# Mutating a minibinder against a HicB-like antitoxin

The target is a HicB-like antitoxin domain-containing protein from the Terrabacteria group.

Target sequence: MMKWRVVLEADAETGDWSVWCPELPGCVSAGETEEEALENIREAIALYLEPDPIELKSGAILREVSVG

Starting binder sequence: GISREEFLRRAEKRARRLVRAVEKKTGYKIDLEFIDDDEGSYLRFVIIDKNGLEEESAIDLDPFTDEDDFKIGLMKFMIYLVESFMEAEERAAQ

The predicted pose of the binder on its target:
Amino acid sequence: MMKWRVVLEADAETGDWSVWCPELPGCVSAGETEEEALENIREAIALYLEPDPIELKSGAILREVSVG
Amino acid sequence: GISREEFLRRAEKRARRLVRAVEKKTGYKIDLEFIDDDEGSYLRFVIIDKNGLEEESAIDLDPFTDEDDFKIGLMKFMIYLVESFMEAEERAAQ
Repeated sequence: MMKWRVVLEADAETGDWSVWCPELPGCVSAGETEEEALENIREAIALYLEPDPIELKSGAILREVSVG
Repeated sequence: GISREEFLRRAEKRARRLVRAVEKKTGYKIDLEFIDDDEGSYLRFVIIDKNGLEEESAIDLDPFTDEDDFKIGLMKFMIYLVESFMEAEERAAQ
């Protein structure tokens, strides 16, 4: 199980929460509460890490490996 | 369920909350406009960096009827918008 560090900030003007994953540039989310923001960034991280489609040249082989 | 009007209002509110969070973390400016015309409803985004580089993109609201589906679609859209813009910004700086 990989863990990701996230930074939360409460917005005093709106009462909303912003959340950012510093190790994944552009991976940002928000919520009306800290709990909601955490749930949303968890889902955003999963979407961020979805693999791009791979086009294989003739003769190339695709394999999967596990890490951690 | 909720009415279509209420769904669209909640969709815009969710998008504005996300835009504000992205602006705070990235420093980019993101102009968000809700457009509802004869052809349908959509959200238009213009993302702008400190040097005036900008990109325009939009997410069509008409296909969405489920708030959870829209939440996921908006997340994917925003990730792509920000990543694509960061790449364009890097290319412009070279």

All structures and mutation effects here come from computational prediction, not from measurement.

## R17->T/K24->L

The starting design is the first template. In its first helix, R17 lies against target A30 and G31 and forms salt bridges with D16 and E32, while binder K24 pairs with target E9 and D11. Does R17->T/K24->L make a weaker binder?

Yes, it is predicted to be weaker. T17 reaches only target D16, and L24 just grazes target D11. Binder K13 picks up target E32, but this probably cannot replace the lost charge pairs.

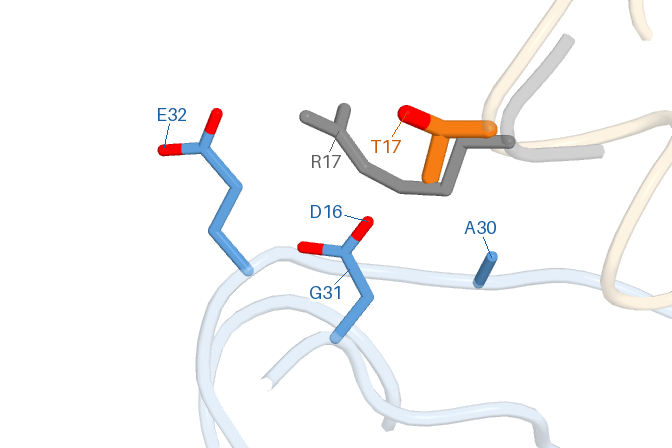
R17->T, with the old side chain in gray, the new one in orange, and target D16, A30, G31 and E32 in blue. Dashes in these pictures mark polar contacts in a single prediction; the text counts only contacts that most of the models share.

## R20->E/K25->I

Also in the first helix, R20 pairs with target D11 and E13 and touches T14. Binder K25 pairs with target E9 and rests on W20 and V28. Would skipping R20->E/K25->I mean missing a better binder?

No, predicted binding declines. I25 keeps the nonpolar contacts but has no salt bridge, and E20 sits near target D11 and D16. Repulsion between these acids is a likely cause, though the two mutations cannot be separated.

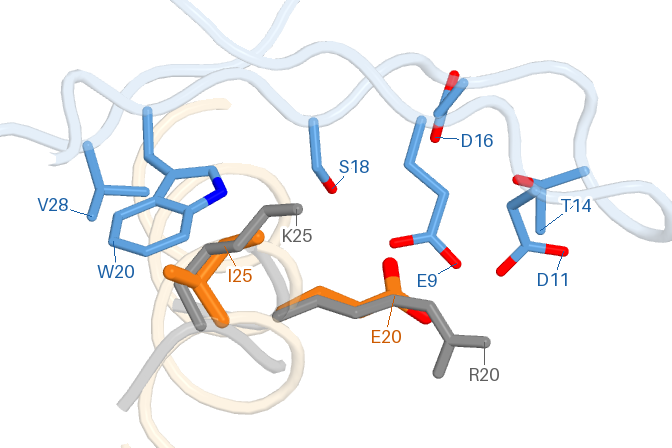
R20->E/K25->I beside target E9, D11, D16, W20 and V28.

## M86->E

M86, in the binder's second helix, touches P25 in a target loop. Is M86->E beneficial, detrimental or neutral?

It is predicted to be detrimental. E86 finds no lasting partner, binder K25 loses target E9, and binder E83 loses target Y48. A carboxylate is plausibly a poor match for a nonpolar proline on an already acidic target.

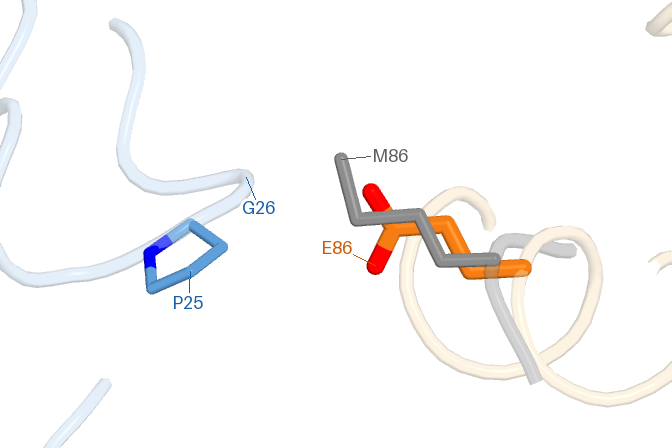
M86->E beside target P25 and G26.

## K24->R/K76->R

Binder K24 pairs with E9 and D11 on a target strand, while K76, in the binder's second helix, leans on target L47. Does K24->R/K76->R strengthen or weaken the complex?

It strengthens the modelled complex, and this mutant becomes the template. R24 keeps both salt bridges and fits against target D11, and R76 trades L47 for a salt bridge with target E50. Binder K25 gives up its link to target E9. Arginine's reach and broad charged tip may suit these acids, but either mutation could account for the gain.

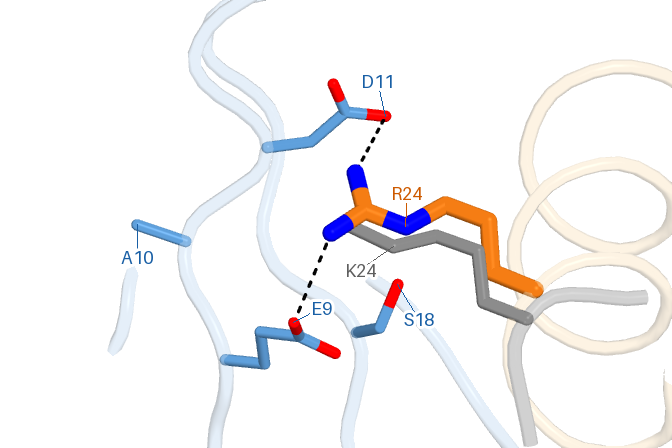
K24->R beside target E9, A10, D11 and S18.

## K13->E/E83->G

K13, in the binder's first helix, only brushes target E32. E83, in the second, lies against target Y48 and hydrogen bonds to it. Is it true that K13->E/E83->G leaves binding unaffected?

Yes, predicted binding is essentially unchanged, and the template stays. E13 sits near the like charge of target E32, G83 has no stable contact, and binder M86 settles against target G26. Neither original side chain appears essential.

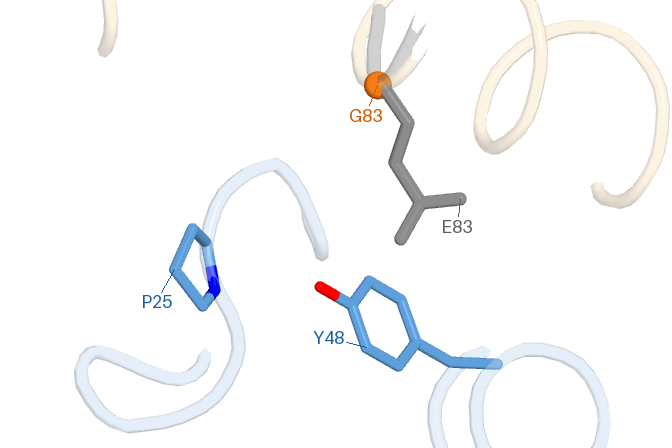
E83->G beside target P25 and Y48.

## A21->D/M86->R

A21, in the binder's first helix, sits against S18 on a target strand, and binder M86 lightly touches target P25 and G26. Is A21->D/M86->R worth pursuing?

No, it is predicted to bind far worse. The binder cannot be placed reliably, so no contacts explain the result. One possibility is that D21 forces a negative charge into a tight space near the target's acids.

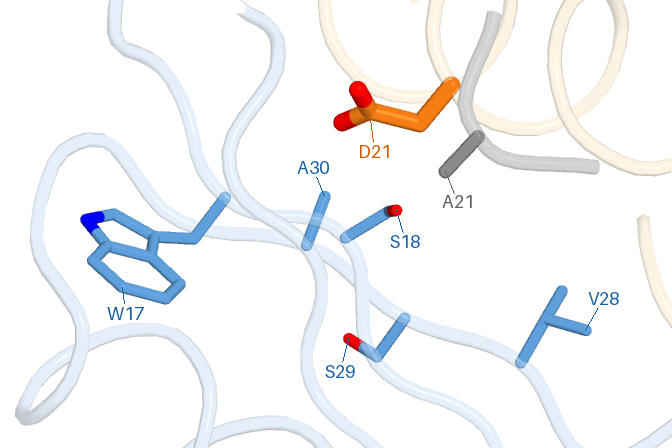
A21->D beside target W17, S18, V28, S29 and A30.

## Y80->N

Y80, in the binder's second helix, has no consistent contact with the target. Does Y80->N weaken the binder?

It is predicted to be no weaker, just equivalent, and is not carried forward. N80 also stays clear of the target, which probably explains why removing the ring matters so little.

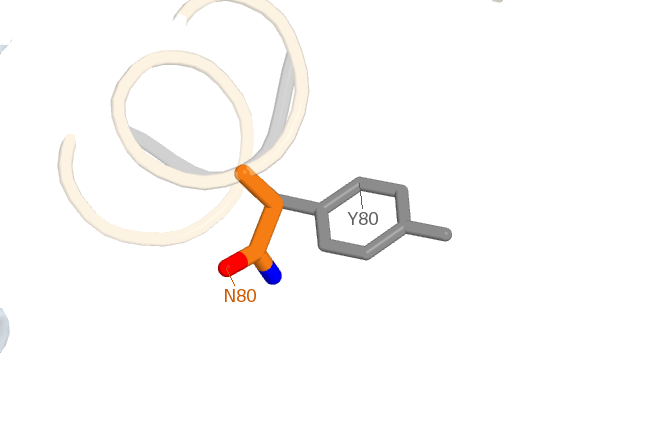
Y80->N, with no target residue close enough to be drawn.

## R20->T/R24->F

Binder R20 forms salt bridges with target D11 and E13, and binder R24 with target E9 and D11. Would passing over R20->T/R24->F cost us a better binder?

No, predicted binding falls steeply. T20 loses hold of the target, and F24 lies against target E9 without balancing its charge. Leaving this acidic cluster without either arginine is the likely cause.

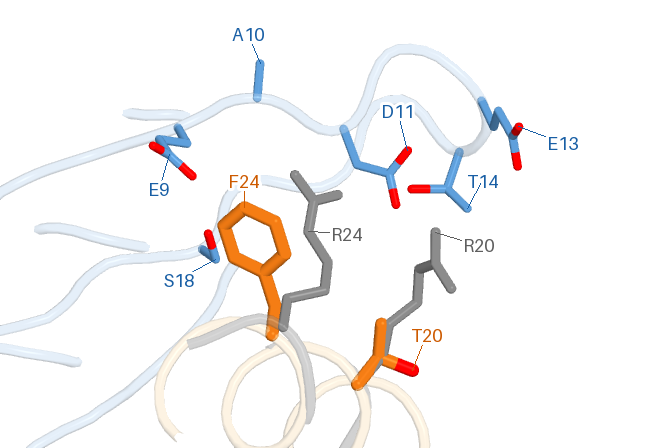
R20->T/R24->F beside target E9, D11, E13 and T14.

## I79->K

I79, in the binder's second helix, nestles against A44, L47 and Y48 on the target helix. Is I79->K helpful, harmful or neutral?

It is very harmful to predicted binding. K79 retains only target Y48, and binder E83 loses its contacts with that tyrosine. This largely hydrophobic patch probably offers little to repay the cost of stripping water from a charged amine.

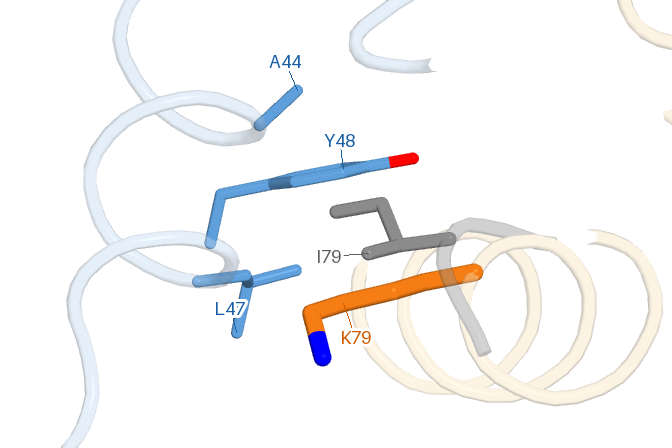
I79->K beside target A44, L47 and Y48.

## R20->Q/A21->M

Binder R20 pairs with target D11 and E13, and its neighbor A21 meets target S18. Does R20->Q/A21->M tighten or loosen the complex?

It greatly weakens predicted binding, and no dependable binding arrangement emerges. Glutamine cannot form salt bridges and methionine may be too bulky for the alanine's space, but there are no contacts to confirm either idea.

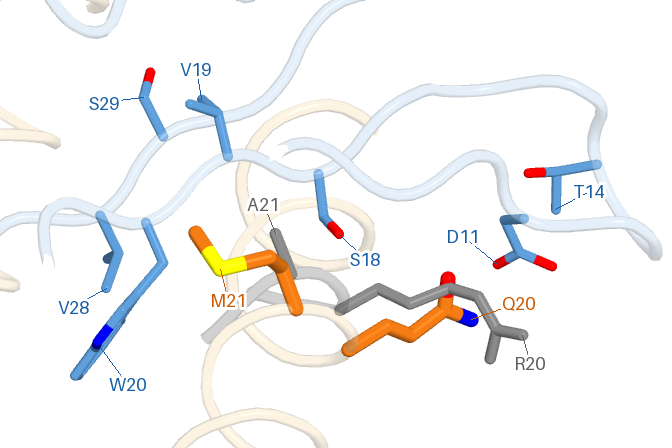
R20->Q/A21->M beside target D11, T14, S18, W20 and V28.

## A21->K/I79->V

Binder A21 faces target S18, while binder I79 covers target A44, L47 and Y48. Does binding stay the same with A21->K/I79->V?

No, it is predicted to drop sharply, and the binder's position becomes too uncertain to read contacts. Lysine may crowd the target strand, and valine may underfill the helical patch. Every larger replacement for A21 coincides with this uncertainty, suggesting a size limit, although none is tested alone.

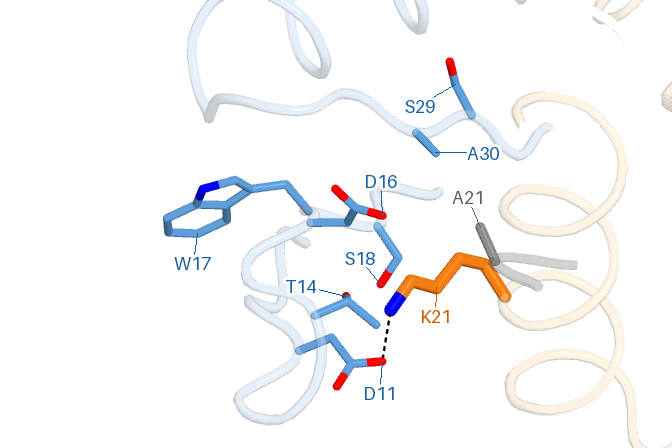
A21->K beside target D11, D16, S18 and S29.

## R76->Y/I79->H

Binder R76 pairs with target E50, one helical turn from where binder I79 meets target A44, L47 and Y48. Does R76->Y/I79->H merit following up?

No, its computed binding is much worse. Y76 touches target L47 in place of the salt bridge, and H79 loses target A44. Other contacts slip, including binder I72 on target L47, although binder R14 gains a salt bridge with target E36. The missing E50 pairing and a polar ring on the hydrophobic patch may both contribute.

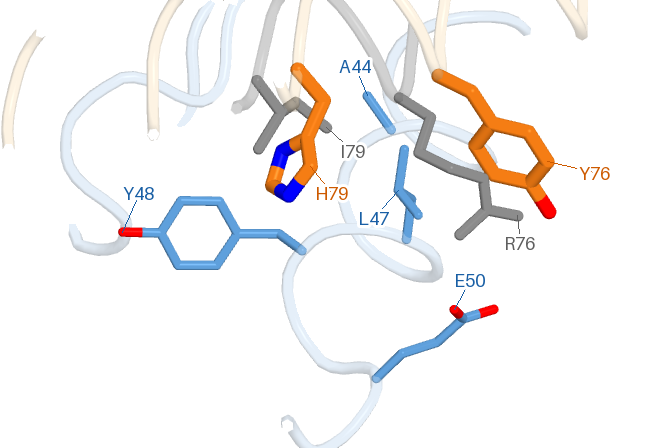
R76->Y/I79->H beside target A44, L47, Y48 and E50.

## I79->F/E83->P

Binder I79 occupies that same patch, and binder E83 hydrogen bonds to target Y48. Is I79->F/E83->P a weaker binder?

Yes, it is predicted to be far weaker. F79 keeps the isoleucine's partners and adds target C27, while P83 has no lasting contact. Elsewhere, binder R24 and R76 gain contacts as K25 and M75 lose some. These shifts do not explain so large a drop. Proline may disturb the binder helix, or phenylalanine may be too bulky.

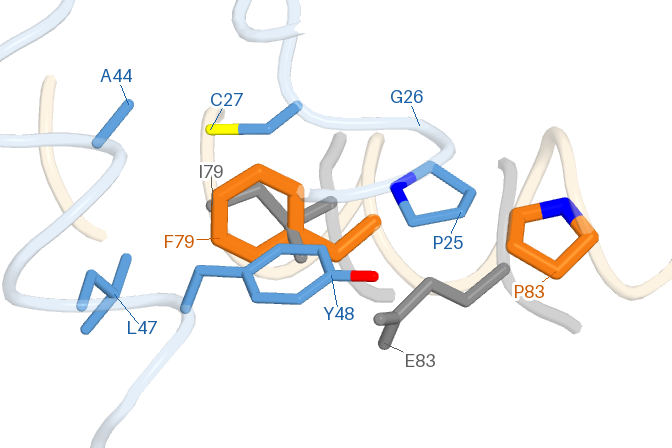
I79->F/E83->P beside target P25, C27, A44, L47 and Y48.

## K25->Y

In the template, K25 rests on target W20 and V28 and has no salt bridge. Would leaving out K25->Y mean overlooking a better binder?

No, it is expected to bind about the same, so the template stays. Y25 touches the same target residues, and its ring apparently adds no net benefit.

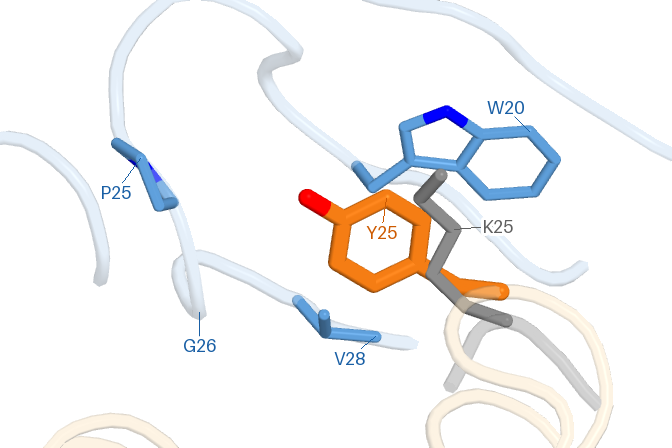
K25->Y beside target W20, P25, G26 and V28.

## K25->A

Binder K25 still lies against W20 and V28 on the target's strands. Is K25->A beneficial, detrimental or neutral?

It is predicted to be beneficial, and this mutant becomes the template. A25 keeps both partners, so the contacts alone do not explain the gain. Alanine may help by favoring the helix and meeting this nonpolar surface without excess bulk.

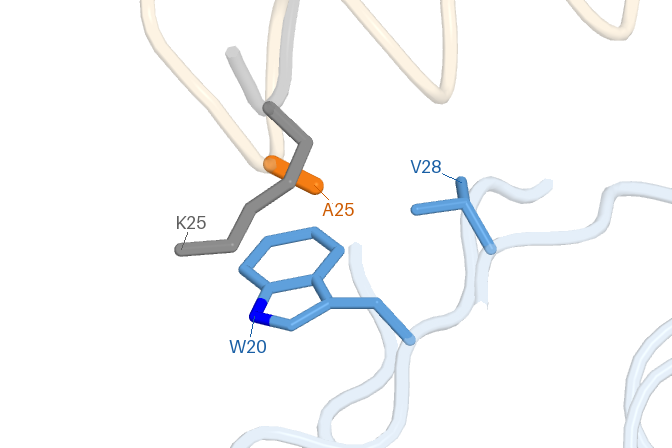
K25->A beside target W20 and V28.

## M75->Q/M86->R

In the binder's second helix, M75 lies along target E43, A44 and L47, and M86 touches target P25. Does M75->Q/M86->R strengthen or weaken the complex?

It is predicted to do neither, and is not carried forward. Q75 keeps target A44 and L47 and hydrogen bonds to target S29 and the V28 backbone. R86 still touches target P25, and binder R24 and I79 gain packing against target E9 and A44, respectively. The new hydrogen bonds may simply offset the cost of burying a polar group.

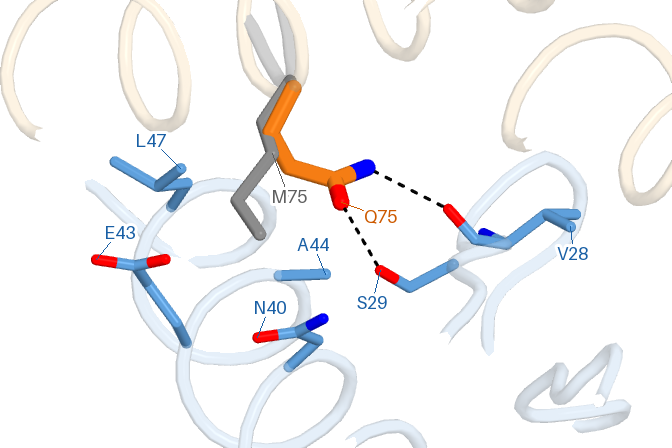
M75->Q beside target V28, S29, E43, A44 and L47.

## The resulting design

The best design carries K24->R/K25->A/K76->R. It is predicted to bind better than the starting design, and its interface is modelled with confidence.

Final binder sequence: GISREEFLRRAEKRARRLVRAVERATGYKIDLEFIDDDEGSYLRFVIIDKNGLEEESAIDLDPFTDEDDFKIGLMRFMIYLVESFMEAEERAAQ

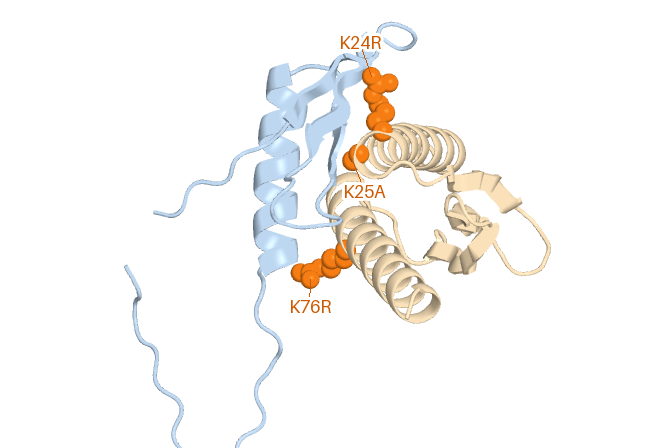
The whole final complex, with the target in pale blue, the binder in pale orange and the mutated side chains as orange spheres.

## What this target wants from a binder

On the binder's first helix, the predictions favor positive side chains at 17, 20 and 24, all arginine in the best design, facing target E9, D11, E13, D16 and E32. Alanine suits binder position 25, against target W20 and V28. Paired mutations suggest that binder position 21 should also stay small.

On the second helix, they favor isoleucine at 79 for the hydrophobic patch around target Y48. Arginine at 76 reaches target E50, though its benefit is seen only alongside binder R24. Binder position 80 tolerates asparagine, and 13, 75, 83 and 86 accept some paired changes.

The predictions argue against removing or reversing the first helix's salt-bridging charges at 17, 20 and 24, and against lysine at 79 or glutamate at 86. With less certainty, since these appear only in double mutants, they also disfavor larger residues at 21, rings at 79 and proline at 83.